Scientist: Which surface does this minibinder cover on the Tol-pal system-associated acyl-CoA thioesterase from unclassified Pelagibacteraceae?

The target is: MFNFSLKVYYEDTDSGGVVYYANYLKFTERARTNMIQDLGFTLNQLHDDYDCLFIVKKVNCEYLQSAKLEDILEVHSKIIQVKNASFELEQNIYRNNKIIFQSNIIMVCVNTKGKPKKIPENIALLLR

The starting binder is: GREEERAILRRAAELAKENGNVKVTLPSVSMSMSKSGDHLRVTLEFNDYGPHAFEDALAALRR

Predicted starting complex, target first:
Amino acid sequence: MFNFSLKVYYEDTDSGGVVYYANYLKFTERARTNMIQDLGFTLNQLHDDYDCLFIVKKVNCEYLQSAKLEDILEVHSKIIQVKNASFELEQNIYRNNKIIFQSNIIMVCVNTKGKPKKIPENIALLLR
Amino acid sequence: GREEERAILRRAAELAKENGNVKVTLPSVSMSMSKSGDHLRVTLEFNDYGPHAFEDALAALRR
């Protein structure tokens, strides 16, 4: 289980003071980047040393409650399955220990030409 | 192309917010949106592994 905390700023909200739908997926993207770094790799190392980019294949999500300016949000990330060229994770966003956004995301490993490839073995072991 | 797909996705997302349910299938991405009360459900699936597909879908969901 990985945790990433953030605060909602003006740039995240519309004129009504609530977070744009797209920005929840930016929050989960930041959480995934931090998760990879916590596992010991930078995105640049994956690209330069392993010819590996993780891109989103599928998102399934539900917006349960609006986030607002200056809310403190917690993104909880859990890897639930690792396959040869992909992995799936659950990413949920909480405010005050109450869930406001649920998602399941499938990430695919591709090379710099955009073709799917096998996840490097040492990275796959850490995702498990 | 890419710009045409972005415009279609944006329009579909606007319609879903107004009228509830939308399903769109495009060459690089499929999007399904449904609204039940105050809850919005979204499914995105990408058929093209280009580097911009996810960000283009996010732009369509901005509102």

Colleague: A strand edge and a neighboring helix. The binder's third strand pairs with the target's backbone from Lys57 to Tyr63, and its second helix rests against target Ala22, Leu25 and Lys26. Every structure and binding effect here is computed, not measured.

Scientist: Good or bad for binding: Ala13Phe, Tyr49Asn and Ala59Asp?

Colleague: Good, by prediction, and they make the best design so far. Phe13 reaches target Tyr21. In the binder's loop, Asn49 covers less surface than tyrosine, but keeps target Ile55 and Val110 and hydrogen-bonds to the Gly114 backbone. Asp59 makes no lasting contact. Either new interaction could explain the gain.

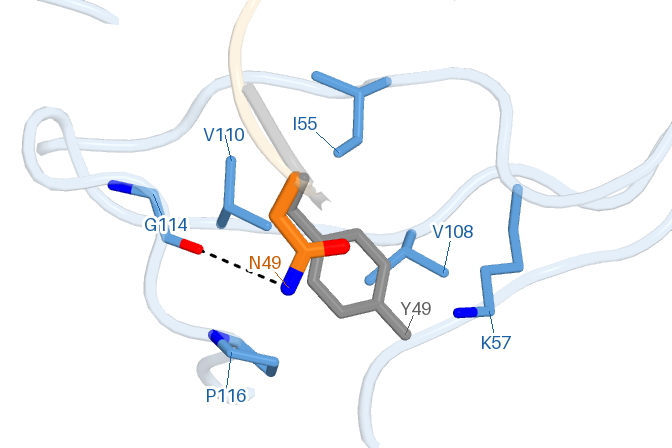
Tyr49Asn near target Ile55, Val110 and Gly114, with the old side chain gray, the new one orange and target residues blue. Throughout, dashed lines are the polar contacts of just the one model drawn; the description keeps to bonds found in a majority of the models.

Scientist: Do Phe46Leu and Arg63Gln do anything to binding at all?

Colleague: Not really, they're predicted neutral and aren't kept. Leu46 stops packing against target Val56 and Lys57 but preserves the backbone hydrogen bonds, which may matter more. Binder Arg63 only grazed target Tyr20.

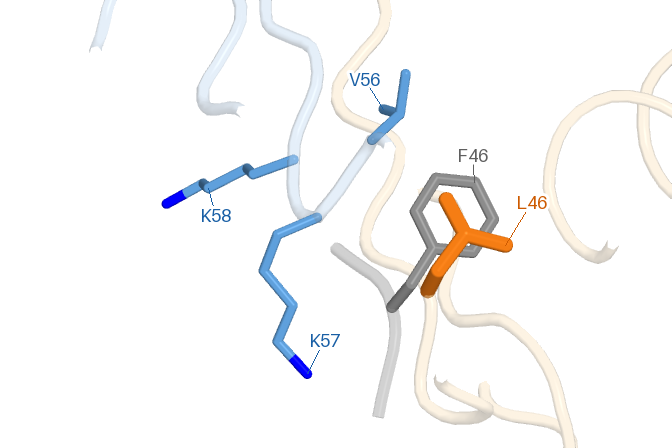
Phe46Leu beside target Val56, Lys57 and Lys58.

Scientist: I need to at least match the best design so far. Does the candidate with Val42Leu, Phe46Leu and Phe54Val clear that bar?

Colleague: No, it's predicted to fall far short. Leu42 adds contact with target Cys61 and Val54 still meets target Val56, but binder Asn49 loses target Ile55 and Val110. Removing two aromatic rings together may undermine the loop between them.

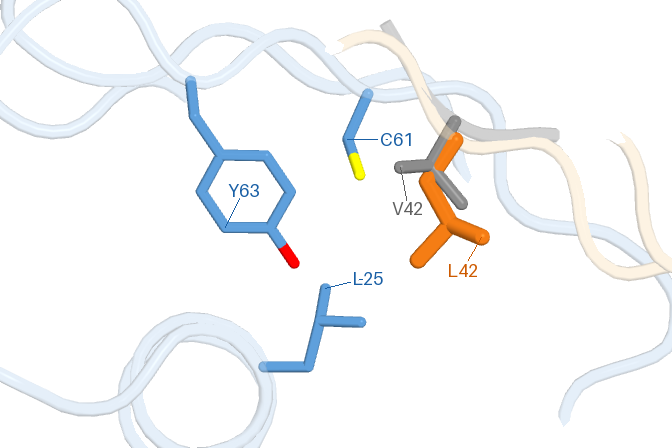
Val42Leu among target Leu25, Cys61 and Tyr63.

Scientist: Does the candidate with Gly50Asp and Leu58Val bind less well?

Colleague: No, it's predicted to bind better, and both are kept. Asp50 has no steady target partner. Binder Val58 holds target Leu25 and Lys26 and adds Ala22. The smaller side chain may let the helix settle: binder Phe54 gains target Leu25 and Glu29, and binder Asp59 forms a salt bridge with Lys26.

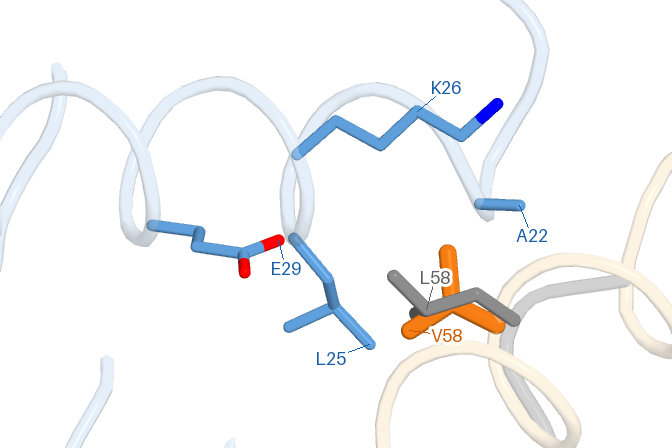
Leu58Val facing target Ala22, Leu25, Lys26 and Glu29.

Scientist: Is Asn49Val with Arg62Leu a neutral change?

Colleague: No, it's predicted to be detrimental. Valine still packs against the target, but its side chain cannot hydrogen-bond to Gly114. Leu62 trades target Tyr20 for Ala22, and the recent contacts of binder Phe54 and Asp59 disappear. Either replacement could be responsible.

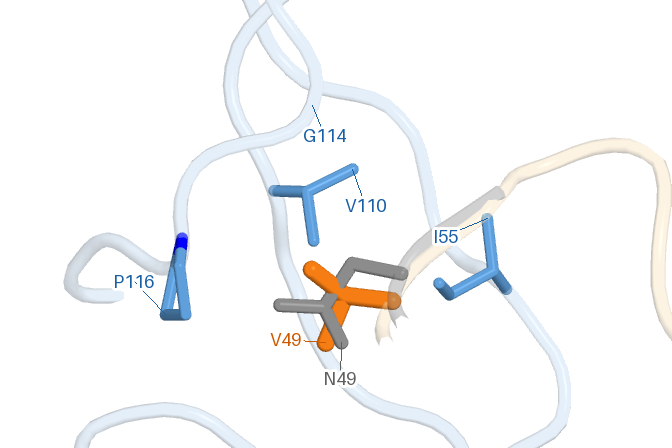
Asn49Val near target Ile55, Val110, Gly114 and Pro116.

Scientist: Good or bad: Val42Glu and Leu61Met?

Colleague: Good in the prediction, giving a new best design so far. Glu42 keeps its backbone pairing with target Cys61 and swaps packing on target Tyr63 for a hydrogen bond, plausibly because a carboxylate suits tyrosine's hydroxyl. Met61 only brushes the target helix, while binder Arg62 gains a hydrogen bond to target Asn23.

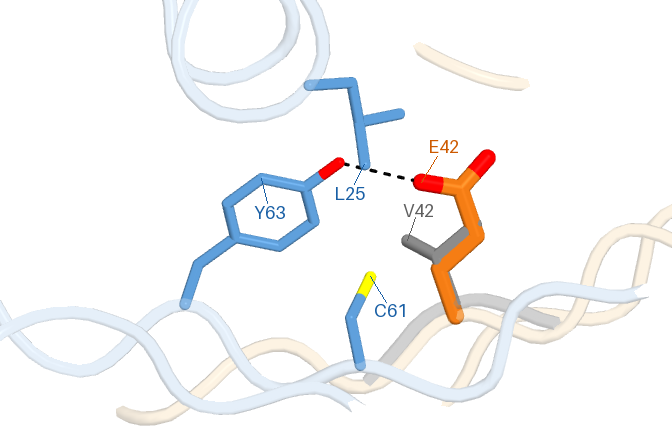
Val42Glu among target Leu25, Cys61 and Tyr63.

Scientist: Do Phe13His, Arg41Tyr and Phe46Val affect binding?

Colleague: Yes, they're predicted to weaken it greatly. His13 packs on target Tyr21, but uncharged Tyr41 reduces the salt bridge with target Glu62 to a hydrogen bond. Val46 loses target Val56, and binder Asn49 again slips off target Ile55 and Val110. The damage may be shared.

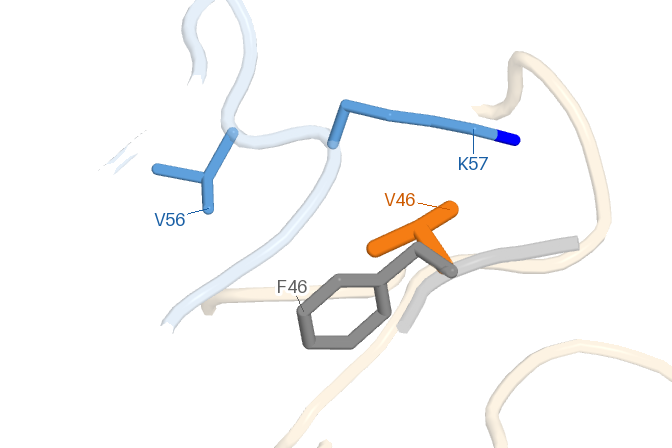
Phe46Val beside target Val56 and Lys57.

Scientist: Does the candidate with His39Thr, Arg62Ala and Arg63Gln at least equal the best design so far?

Colleague: Yes, it's predicted to surpass it, and takes its place. Thr39 still packs on target Glu62 and Leu64 but loses a hydrogen bond. Ala62 gives up arginine's bonds to target Glu11 and Asn23, and Gln63 remains peripheral. Binder Phe13 gains packing on target Tyr63, though the contacts hardly explain the improvement.

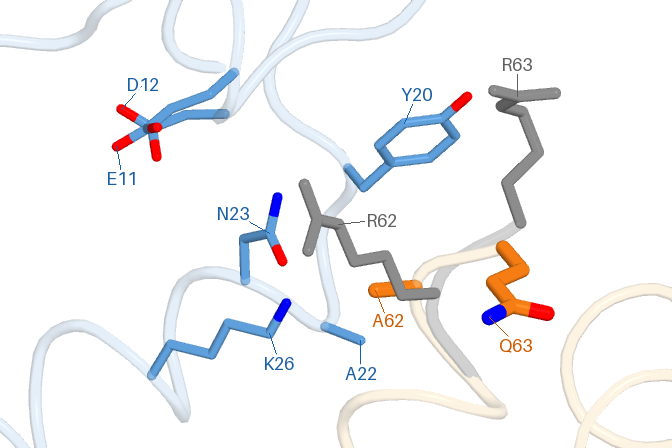
Arg62Ala and Arg63Gln near target Glu11, Tyr20, Asn23 and Lys26.

Scientist: Do Leu40Met, Glu42Tyr and Leu44Glu make it bind less well?

Colleague: Yes, far less well, as modelled. Backbone pairing survives, Met40 adds target Tyr21, and Tyr42 reaches target Leu25. However, the hydrogen bond from position 42 to target Tyr63 goes, and binder Phe13 loses that tyrosine too. Glu44 may also put charge where the binder needs a hydrophobic core.

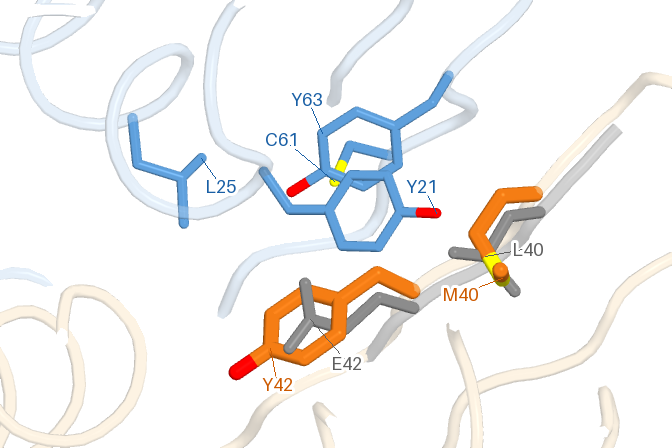
Glu42Tyr and Leu40Met among target Tyr21, Leu25, Cys61 and Tyr63.

Scientist: Are Glu3Ala and Leu15Glu neutral?

Colleague: Yes, by prediction, so neither is adopted. Both lie in the binder's first helix, without steady target contact before or after.

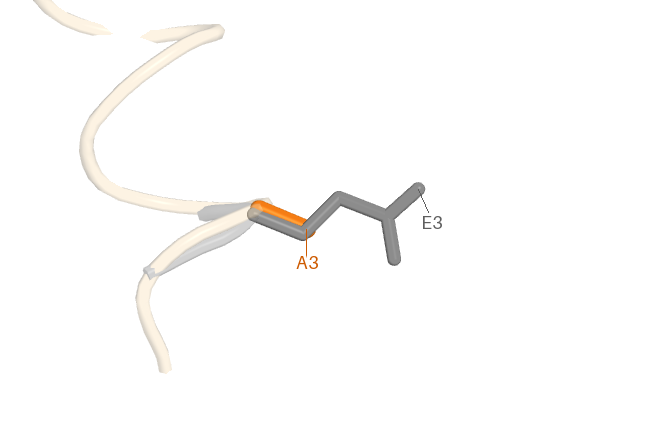
Glu3Ala, with no target residue close enough to draw.

Scientist: Good or bad: Lys17Val and Glu18Arg?

Colleague: Neither, the predictions say, so the design stays put. In that same helix, Val17 only skims target Tyr21, and the reversed charge at position 18 finds no target partner.

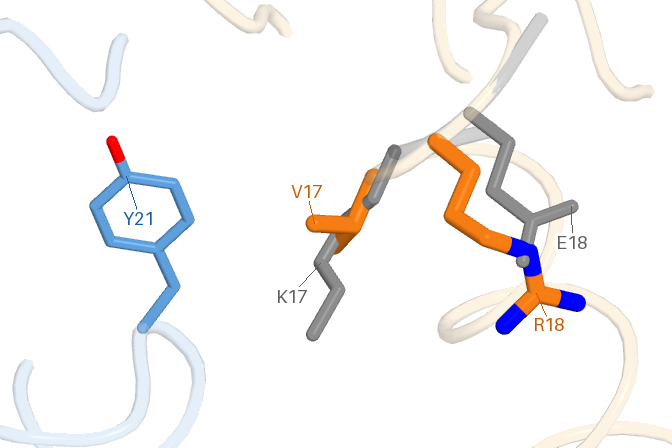
Lys17Val and Glu18Arg near target Tyr21.

Scientist: Do Leu9Ile, Leu15Glu and Ala16Gly change binding at all?

Colleague: Not appreciably in the model, and they're left behind. Glycine can loosen a helix, but none of these positions engages the target with either side chain.

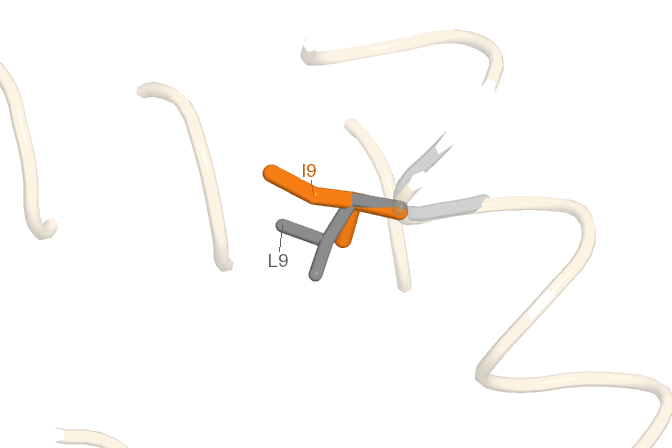
Leu9Ile, with no target residue within drawing range.

Scientist: Does the candidate with Glu5Gln and Ala57Val hold its own against the best design so far?

Colleague: No, it's predicted to fall short. Neither position touches the target steadily, and some packing is even gained elsewhere, so contacts don't explain this. Branched valine might fit poorly in the binder's second helix.

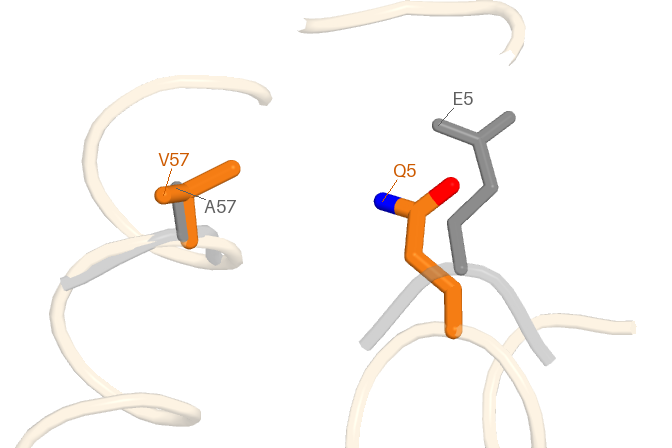
Glu5Gln and Ala57Val, with no target residue near enough to show.

Scientist: Is binding weaker with Phe13Asp and Arg41Gln?

Colleague: Yes, the prediction is weaker. Asp13 abandons the ring's packing on target Tyr21 and Tyr63. Gln41 hydrogen-bonds to target Glu62 but cannot form arginine's salt bridge. Both losses are plausible causes.

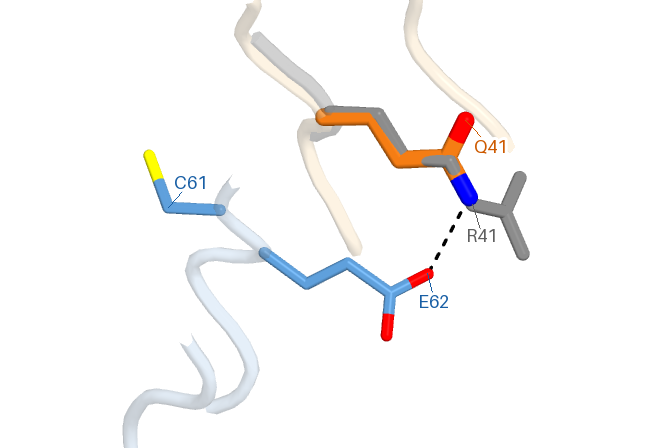
Arg41Gln beside target Cys61 and Glu62.

Scientist: Are Glu5Gln, Glu14Lys and Lys17Val neutral together?

Colleague: Yes, predicted neutral, and not retained. These first-helix positions make no lasting target contact either way. Glu5Gln being tolerated here points toward Ala57Val as the earlier problem.

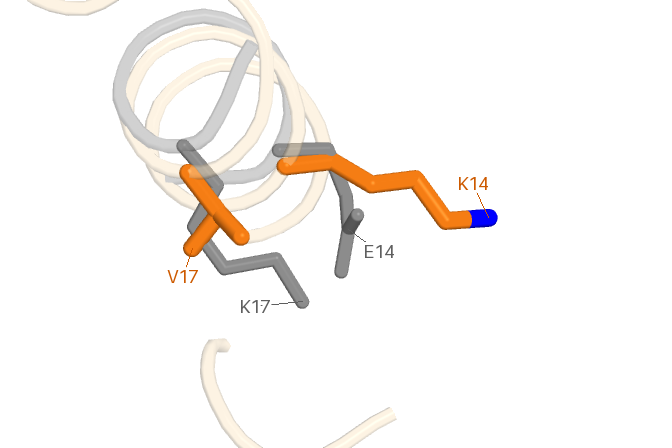
Lys17Val and Glu14Lys, with no target residue close enough to appear.

Scientist: Good or bad: Glu42Asp, Val58Ile and Asp59Pro?

Colleague: Very bad, by prediction. Asp42 still hydrogen-bonds to target Tyr63, and Ile58 keeps target Leu25 and Lys26. Pro59 removes the salt bridge to Lys26 and probably distorts the binder's helix. Binder Asn49 also loses target Ile55 and Val110.

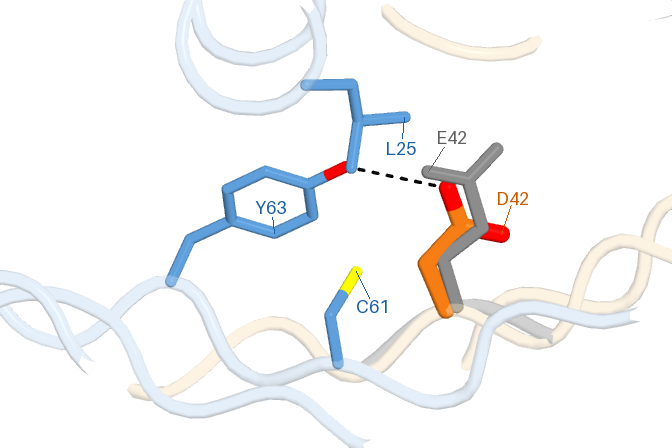
Glu42Asp among target Leu25, Cys61 and Tyr63.

Scientist: Which design is best overall?

Colleague: The one completed by His39Thr, Arg62Ala and Arg63Gln. It also carries Ala13Phe, Val42Glu, Tyr49Asn, Gly50Asp, Leu58Val, Ala59Asp and Leu61Met, and is predicted to bind far better than the start, with a confidently modelled interface.

Its sequence is: GREEERAILRRAFELAKENGNVKVTLPSVSMSMSKSGDTLRETLEFNDNDPHAFEDAVDAMAQ

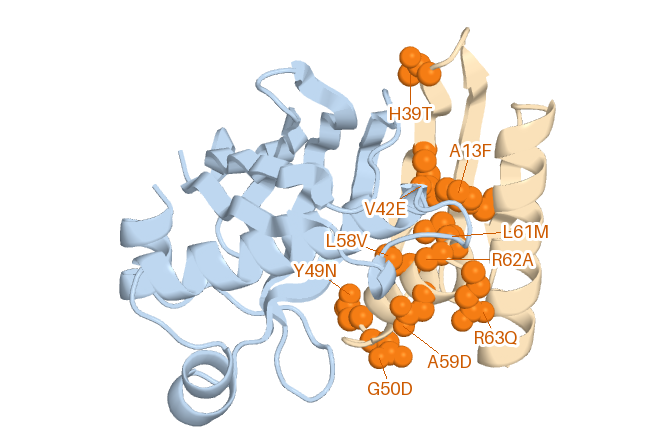
The final complex, with the target pale blue, the binder pale orange and side chains that differ from the start as orange spheres.

Scientist: So what does this target want from a binder?

Colleague: The predictions favor a strand whose positions 40, 42, 44 and 46 pair with the backbone of target Tyr63, Cys61, Val59 and Lys57. They favor a positive side chain at binder position 41 for target Glu62, glutamate at 42 for target Tyr63, and phenylalanine at 13 against target Tyr21 and Tyr63. Asparagine at 49 suits the target's Gly114 backbone while packing on Ile55 and Val110. On the binder's second helix, they favor an aromatic at 54 and a compact hydrophobic residue at 58 against target Leu25, with an acid at 59 for target Lys26.

Replacements came in groups, so individual credit is uncertain. Still, the predictions argue against proline or extra branching in that helix, charge at 13 or 44, losing the charge at 41, shrinking 46 and 54 together, and changes that pull the binder's loop off the target.